# An antibody Fv against a YCII-related domain

A glutamate on one helix of the target, a YCII-related domain-containing protein from Actinomycetaceae, lay within reach of both chains of the starting antibody Fv. All structures and binding effects described here were computed rather than measured.

Target: MSTFAVIYTYDPAQTALTTEVRPRHREFLKMLFDKGALKASGPMAGGRALIVVDAESENKARELLADDPFNKAGVLANVEIAEWTVIYGPWA

Starting Fv: VH: EVQLVQSGAEVKKPGESLRISCKGSGYTFTDFYIEWVRQMPGKGLEWMGDIYPFDSETNYSPSFQGHVTISADKSISTAYLQWSSLKASDTAMYYCARGGEDTGKSFAYWGQGTLVTVSS VL: DIVMTQTPLSLPVTPGEPASISCKSSQSLLNKKDGINYVTWYLQKPGQSPQLLIYWASNRFSGVPDRFSGSGSGTDFTLKISRVEAEDVGVYYCQNTLYLPLTFGQGTKLEIK

Structure prediction before any mutation:
Amino acid sequence: MSTFAVIYTYDPAQTALTTEVRPRHREFLKMLFDKGALKASGPMAGGRALIVVDAESENKARELLADDPFNKAGVLANVEIAEWTVIYGPWA
Amino acid sequence: EVQLVQSGAEVKKPGESLRISCKGSGYTFTDFYIEWVRQMPGKGLEWMGDIYPFDSETNYSPSFQGHVTISADKSISTAYLQWSSLKASDTAMYYCARGGEDTGKSFAYWGQGTLVTVSS
Amino acid sequence: DIVMTQTPLSLPVTPGEPASISCKSSQSLLNKKDGINYVTWYLQKPGQSPQLLIYWASNRFSGVPDRFSGSGSGTDFTLKISRVEAEDVGVYYCQNTLYLPLTFGQGTKLEIK
């Protein structure tokens, strides 16, 4: 089990659809948070969001987020995933 | 159960400021965008903009950007539409609206409207 | 901005007969990624706030009678009423929900003749 930092970059041409879907996306993340798989999430400057999850591998982290309504609607221009070794933090 | 209750009708003069309100009840206020829609007398509907009360993200129609301010106070489940300087052309009915649980930007719930009359 | 063009703008109907309202968008409102057409229909009865009828081109909102149906894809959308009732009087609006600004059609006034 490892911690992964996931960065979403929104497609600015899809802003209307992003606002359409955002409440369902937050409900999806809330379910992951309540199950303990999601550690943190929030918007970042520059039309991005950070999502921190625990998964057994990068592929499992991608699978965990595959059902995100944002992915299904196609509003993300890019998704970056990297294993993150947490040295200091409340969930270390 | 879900209700959007707007502030009462307003009669104003050009150049005056105004803030009208939309109070949401029967649901978690921060879970949904609040939309503002204008209807000029005898005319159709115009989307003005929205706010997501969770983080105050706002979007404006270009026709209204810089002319109105959309805000929210999530501690009292209330969204606001505000003018710093009204014009006679602002005379209209103003609605707030919210999408349904699974309808997104298809507005399932509407406030009763606030009539704003701006005349000298 | 997406222009939503409704026809007809005025629609006199005899009770019990069908009605059909066309809405044409200046650009496609089909999101190819999810297969959804982001078009909404509202009814505004005299003196009332708008009420949601159809979302995503063809889904009836809860409580809407099944005599109302929506169809279409891409740029051409239709609202049909299979048998008009007196309570259906009002102005019908289509709306783009795929692109900002969200835009409405001019409205179709349905009247009993």
């Amino acid at each position: 089990m490892s911690t992964f930092a996931v960065i979403y970059t929104y497609d600015p041409a899809q802003t209307a659809l992003t606002t359409e879907v955002r409440p369902r996306h937050r409900e999806f993340l809330k379910m992951l948070f309540d199950k303990g798989a999601l550690k943190a999430s929030g918007p970042m400057a520059g039309g991005r969001a950070l999502i921190v999850v625990d998964a057994e591998s990068e592929n499992k982290a991608r699978e965990l987020l595959a059902d995100d309504p944002f992915n299904k609607a196609g509003v993300l221009a890019n998704v970056e995933i990297a294993e993150w070794t947490v040295i200091y933090g409340p969930w270390a | 159960e879900v209700q959007l209750v707007q502030s009462g009708a307003e009669v104003k003069k050009p150049g005056e400021s105004l803030r009208i309100s939309c109070k949401g009840s029967g649901y978690t206020f921060t879970d949904f965008y609040i939309e503002w829609v204008r209807q000029m007398p005898g005319k159709g509907l115009e989307w003005m903009g929205d706010i997501y009360p969770f983080d105050s993200e706002t979007n404006y129609s270009p026709s209204f950007q810089g002319h109105v301010t959309i805000s929210a106070d999530k501690s009292i489940s209330t969204a606001y539409l505000q003018w710093s300087s009204l014009k006679a052309s602002d005379t209209a009915m103003y609605y707030c609206a919210r999408g349904g649980e699974d309808t997104g930007k298809s507005f399932a719930y509407w406030g009763q409207g606030t009539l704003v009359t701006v005349s000298s | 901005d997406i222009v939503m063009t409704q026809t007809p703008l005025s629609l006199p109907v005899t009770p019990g007969e069908p009605a059909s309202i066309s809405c044409k968008s200046s650009q496609s409102l089909l999101n190819k990624k999810d297969g959804i057409n982001y078009v909404t229909w509202y009814l505004q009865k005299p003196g009332q706030s708008p009420q949601l009828l159809i979302y995503w081109a063809s889904n009836r909102f809860s409580g809407v009678p099944d005599r109302f149906s929506g169809s279409g894809s891409g740029t051409d959308f239709t609202l049909k009423i299979s048998r008009v009732e007196a309570e259906d009087v009002g102005v019908y609006y289509c709306q783009n929900t795929l692109y900002l600004p969200l835009t409405f059609g001019q409205g179709t006034k349905l009247e009993i003749k």

Numbering runs sequentially along each chain. Antibody residues are marked heavy or light, and unmarked residues belong to the target. Each step was compared with the working design, the best one up to that point.

## CDR-L1 and CDR-H2

The first step, light Y38S, replaced a tyrosine lying against L17 and that glutamate, E20. Introduced into the starting Fv, it was a large setback for predicted binding. No reliable pose emerged, probably because serine was too small to cover the surface that the ring had covered.

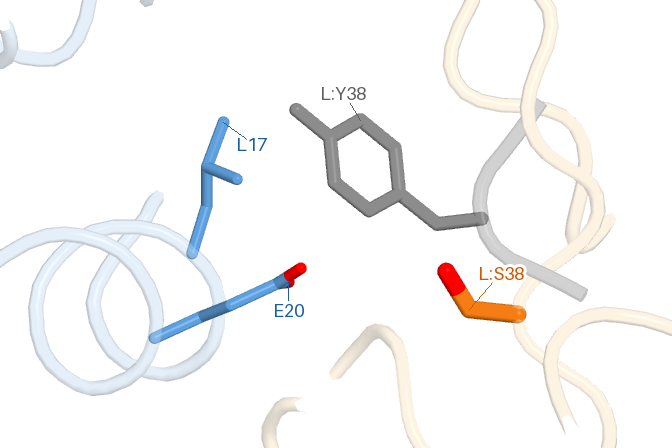
Light Y38S near target L17 and E20, with the old side chain gray, the new one orange and target residues blue. In every panel, a dashed line is a polar contact in that particular model; some don't hold up in repeat predictions, and the text doesn't count them.

Heavy Y52Q + light N31L changed a tyrosine resting on R22 and an asparagine hydrogen-bonded to the backbone of A73. The pair appeared to impair modelled binding severely, and the Fv could not be placed with confidence. Glutamine lacks the ring and leucine's side chain cannot form the hydrogen bond, so either could have been responsible.

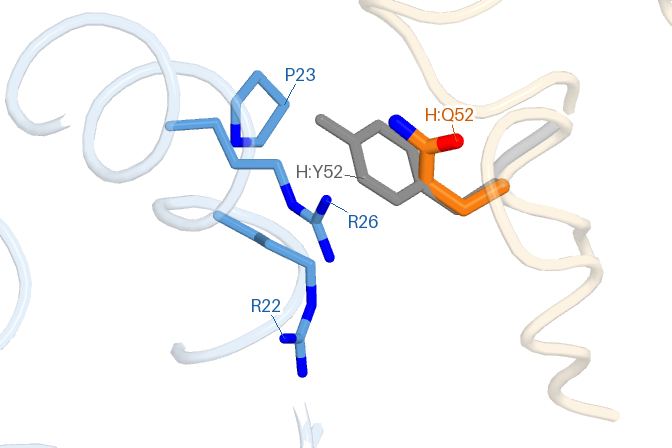
Heavy Y52Q near R22, P23 and R26, with the variant laid onto the earlier design's pose.

Heavy Y52I changed the same tyrosine over R22 on its own. The computed verdict was a greatly impaired binder, again without a dependable pose. Hydrophobic bulk apparently was not enough: a flat aromatic ring can lie along an arginine in a way that branched isoleucine cannot.

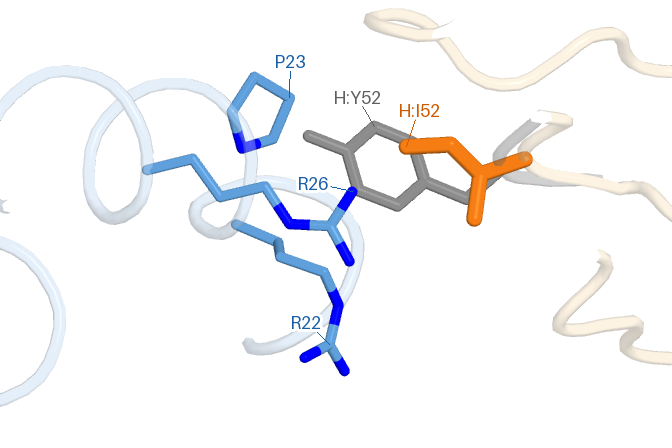
Heavy Y52I near R22, P23 and R26.

Heavy Y52R + heavy E57Q altered both that ring and a glutamate that formed a salt bridge with R22. Engineered into the working design, the pair was predicted to loosen binding sharply. The pose was uncertain. Adding a positive charge beside R22 while removing a negative one plausibly hurt, though ring loss was common to all three heavy Y52 variants.

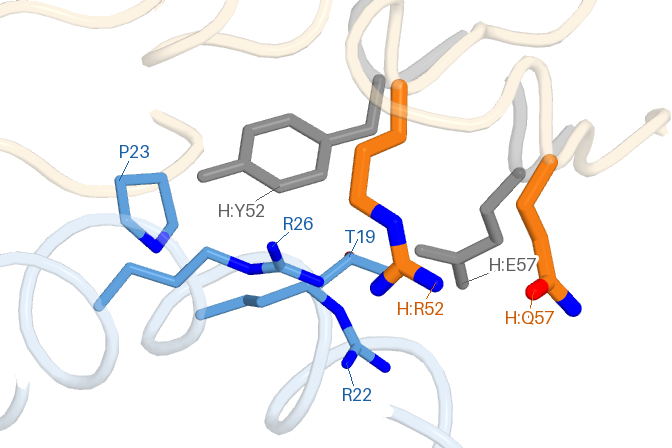
Heavy Y52R + heavy E57Q near T19, R22, P23 and R26, overlaid on the earlier design's pose.

Light D34N neutralized an aspartate that only grazed K72 and A73. It was classed as affinity-reducing in the prediction, and gave no trustworthy pose. Such slight contacts did not explain the loss, although attraction to K72 may have mattered.

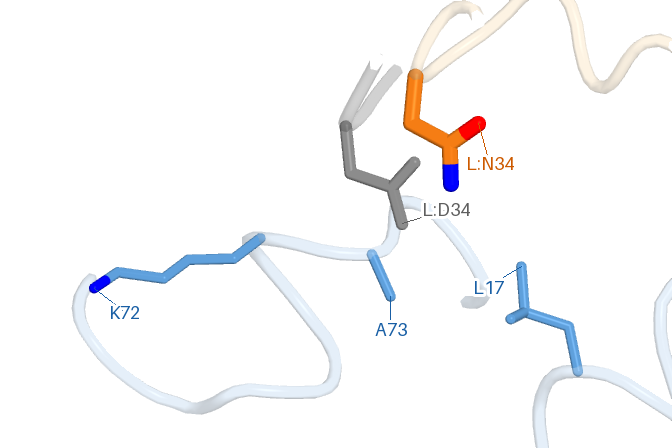
Light D34N near L17, K72 and A73.

## CDR-H3 and CDR-L3 along the helix

Heavy K105Y replaced a lysine that lay against T19 and E20 and hydrogen-bonded to E20 through its backbone. Predicted affinity was higher, and this variant became the working design. The tyrosine kept the backbone bond and settled against A16 and T19, while heavy G104 gained backbone hydrogen bonds to E20. Heavy F54 moved from R26 to P43, and heavy Y33 lost its contact with P23 and its bond to R22. The ring may have seated the loop better on the helix.

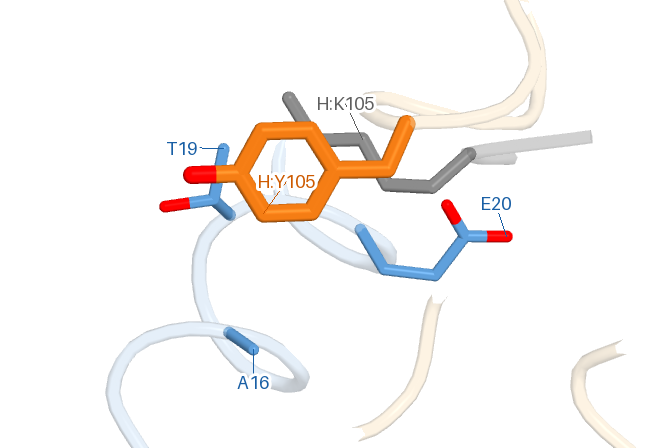
Heavy K105Y near A16, T19 and E20.

Light L98K exchanged a leucine touching L17 for lysine. It was a neutral change for predicted binding and was not kept. The lysine only brushed A16 and L17, but light N31 now met L17 and heavy D31 gained a backbone hydrogen bond to R26. The leucine's contact seemed dispensable.

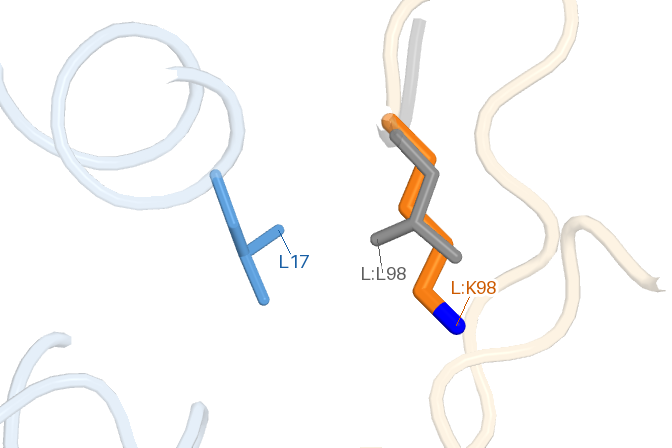
Light L98K near L17.

Heavy G104H added a side chain to the glycine whose backbone bonded to E20. It appeared to impair computed binding. Histidine touched T19, E20 and P23, and new hydrogen bonds joined heavy Y33 to R22 and heavy T103 to E20. However, the backbone-to-backbone bond with E20 disappeared, as did heavy F54's contact with P43. Glycine probably allowed a close approach that the extra contacts could not replace.

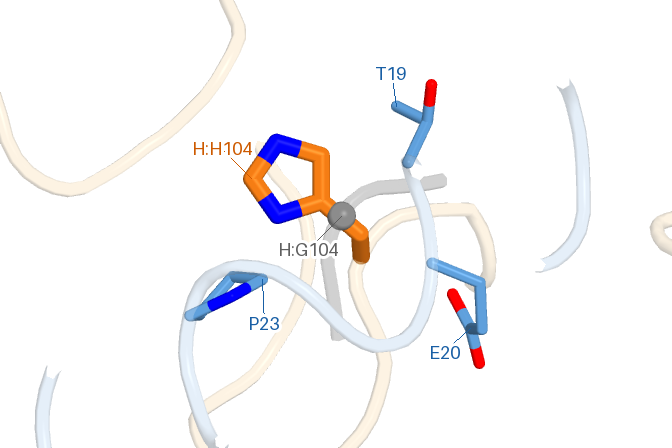
Heavy G104H near T19, E20 and P23.

## Contacts from T15 to R24

Heavy Y33D + light L100F replaced a tyrosine that by then touched and hydrogen-bonded to T19, and a leucine lying on T15 and A16. The predicted verdict was an improved binder, and both substitutions were carried forward. The aspartate formed a salt bridge with R22, while phenylalanine covered the same residues as the leucine had. Charge pairing, a broader nonpolar surface or both could have helped, since neither substitution was tried alone.

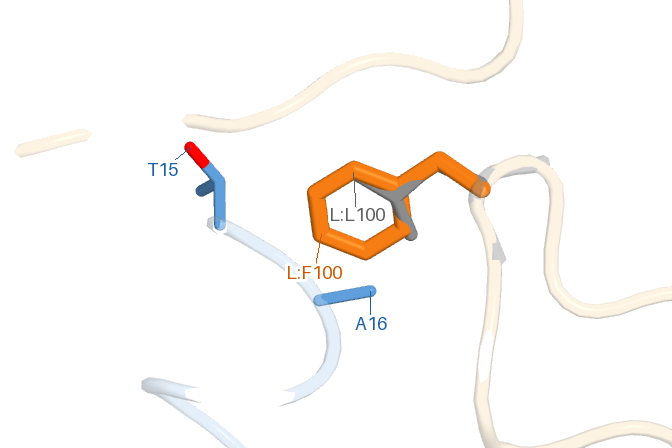
Light L100F near T15 and A16.

Heavy D102G removed the side chain from a residue with a backbone hydrogen bond to R24. Engineered into the working design, it greatly loosened modelled binding, leaving no reliable pose. Glycine may have made the loop too flexible to hold that bond, and it also removed a negative charge near the arginine.

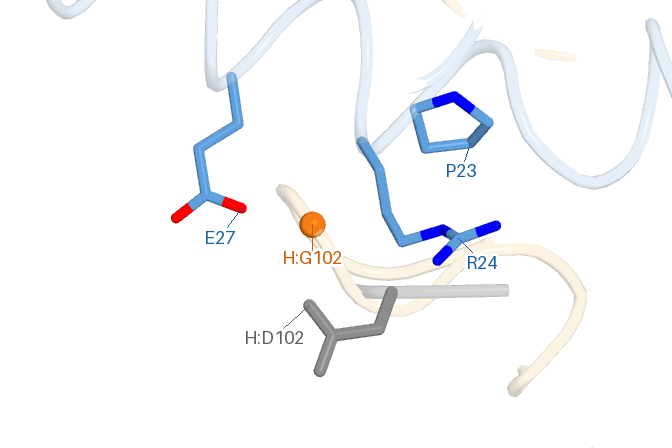
Heavy D102G near P23, R24 and E27.

Heavy D102G + light L98K combined that change at R24 with replacement of the leucine on L17. The pair was classed as reducing predicted affinity. The glycine merely skimmed E20, P23, R24 and E27, and the lysine scarcely reached A16 and L17. Heavy D33 lost its salt bridge to R22, and heavy D31 its contact with R26. The earlier single substitutions pointed to the glycine as the likely cause, though the contacts did not explain why this loss was milder.

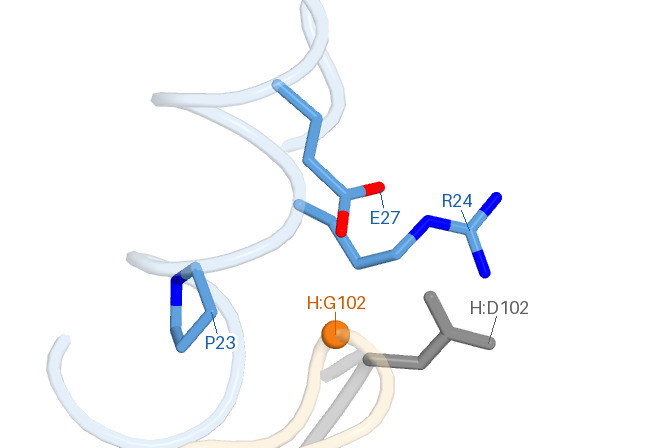
Heavy D102G near P23, R24 and E27.

## Around L17, T19 and E20

Heavy Y105H replaced the tyrosine that now lay against A16, T19 and E20, with its backbone bonded to E20. Computed affinity was higher, making this the working design. Histidine retained the backbone bond and the contacts with T19 and E20, and added hydrogen bonds to T19 and the A16 backbone. Heavy E57 regained a salt bridge to R22, while heavy D31 lost contact with R26. A ring seemed to suit this spot better than lysine, and a compact one with hydrogen-bonding nitrogens better still.

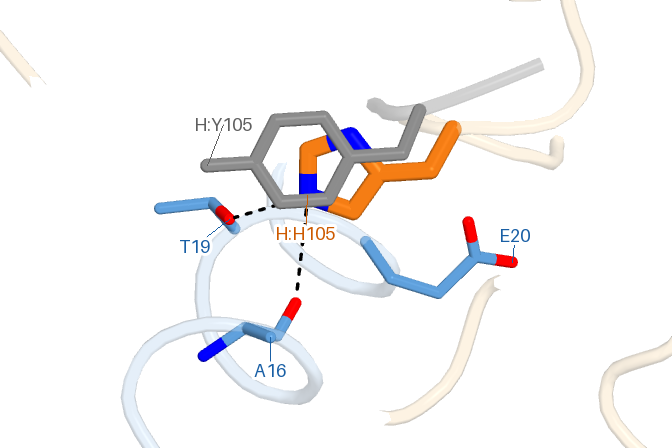
Heavy Y105H near A16, T19 and E20.

Light N31R + light L98A changed the asparagine bonded to the A73 backbone and the leucine on L17. Together they were a large setback for predicted binding. Arginine kept the A73 bond, touched L17 and hydrogen-bonded to Q14, whereas alanine hardly reached A16. The pose shifted: despite some new contacts elsewhere, heavy F32 left P23 and heavy D102 let go of R24. The long arginine or the space left by alanine may have tilted the Fv.

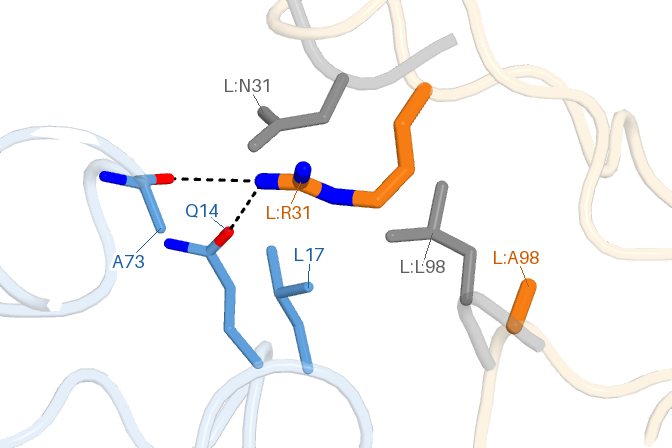
Light N31R + light L98A near Q14, L17 and A73.

Light L98K, replacing the leucine against L17, was next tried in this working design. It appeared to have no real effect on modelled binding and was not adopted. Lysine again made only glancing contact with A16 and L17, suggesting that this position tolerated a long polar side chain.

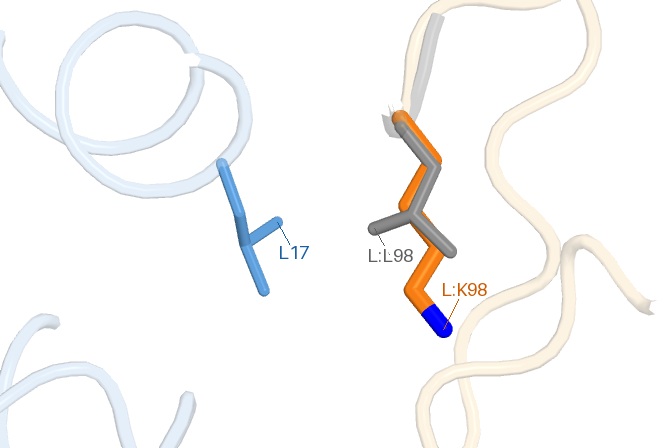
Light L98K near L17.

Heavy D102E + heavy G104R changed the glycine bonded to E20 and an aspartate that touched R24, bonded to it through the backbone and sat near the like-charged E27. The computed verdict was a much impaired binder. Glutamate made little contact with E20 or R24. Arginine lay against E20 and P23 and kept one backbone bond to E20 but, like histidine earlier, lost the backbone-to-backbone one. Heavy D55 replaced heavy D31 in a salt bridge to R26, and heavy F32 left P23. Either substitution could have unseated the loop.

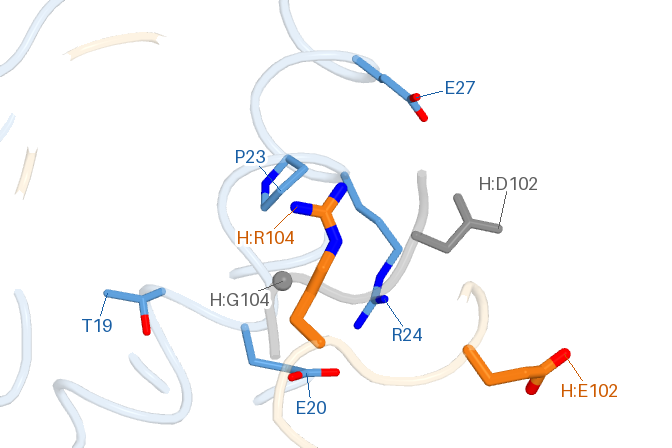
Heavy D102E + heavy G104R near T19, E20, P23, R24 and E27.

## The whole interface

The best design carried heavy Y33D + heavy K105H + light L100F. Its predicted binding was far better than that of the starting Fv, and its interface was modelled with confidence.

Final Fv: VH: EVQLVQSGAEVKKPGESLRISCKGSGYTFTDFDIEWVRQMPGKGLEWMGDIYPFDSETNYSPSFQGHVTISADKSISTAYLQWSSLKASDTAMYYCARGGEDTGHSFAYWGQGTLVTVSS VL: DIVMTQTPLSLPVTPGEPASISCKSSQSLLNKKDGINYVTWYLQKPGQSPQLLIYWASNRFSGVPDRFSGSGSGTDFTLKISRVEAEDVGVYYCQNTLYFPLTFGQGTKLEIK

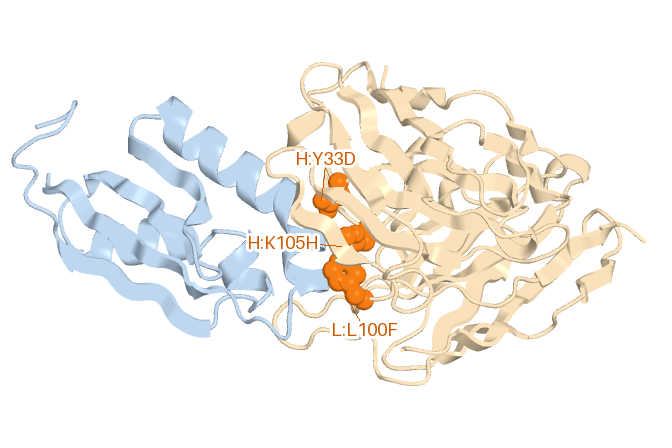
The final complex, with the target pale blue, the binder pale orange and side chains differing from the start shown as orange spheres.

The predictions favored a CDR-H3 held close to the helix: glycine at heavy 104 for backbone bonds to E20, a small hydrogen-bonding ring at heavy 105 for A16 and T19, and aspartate at heavy 102 beside R24. At R22 they favored the aromatic heavy Y52, accompanied by acidic heavy D33 and heavy E57. On the light chain, they favored the ring of light Y38 over L17 and E20, and light D34 near K72 and A73. Light F100 suited T15 and A16, though its benefit was never separated from that of heavy D33.

The changes to avoid, by these predictions, were removing the rings at heavy 52 or light 38, adding bulk at heavy 104, putting glycine at heavy 102 and neutralizing light D34. Light N31 seemed safest left alone, although it was only changed in pairs, while light 98 accepted lysine without gain.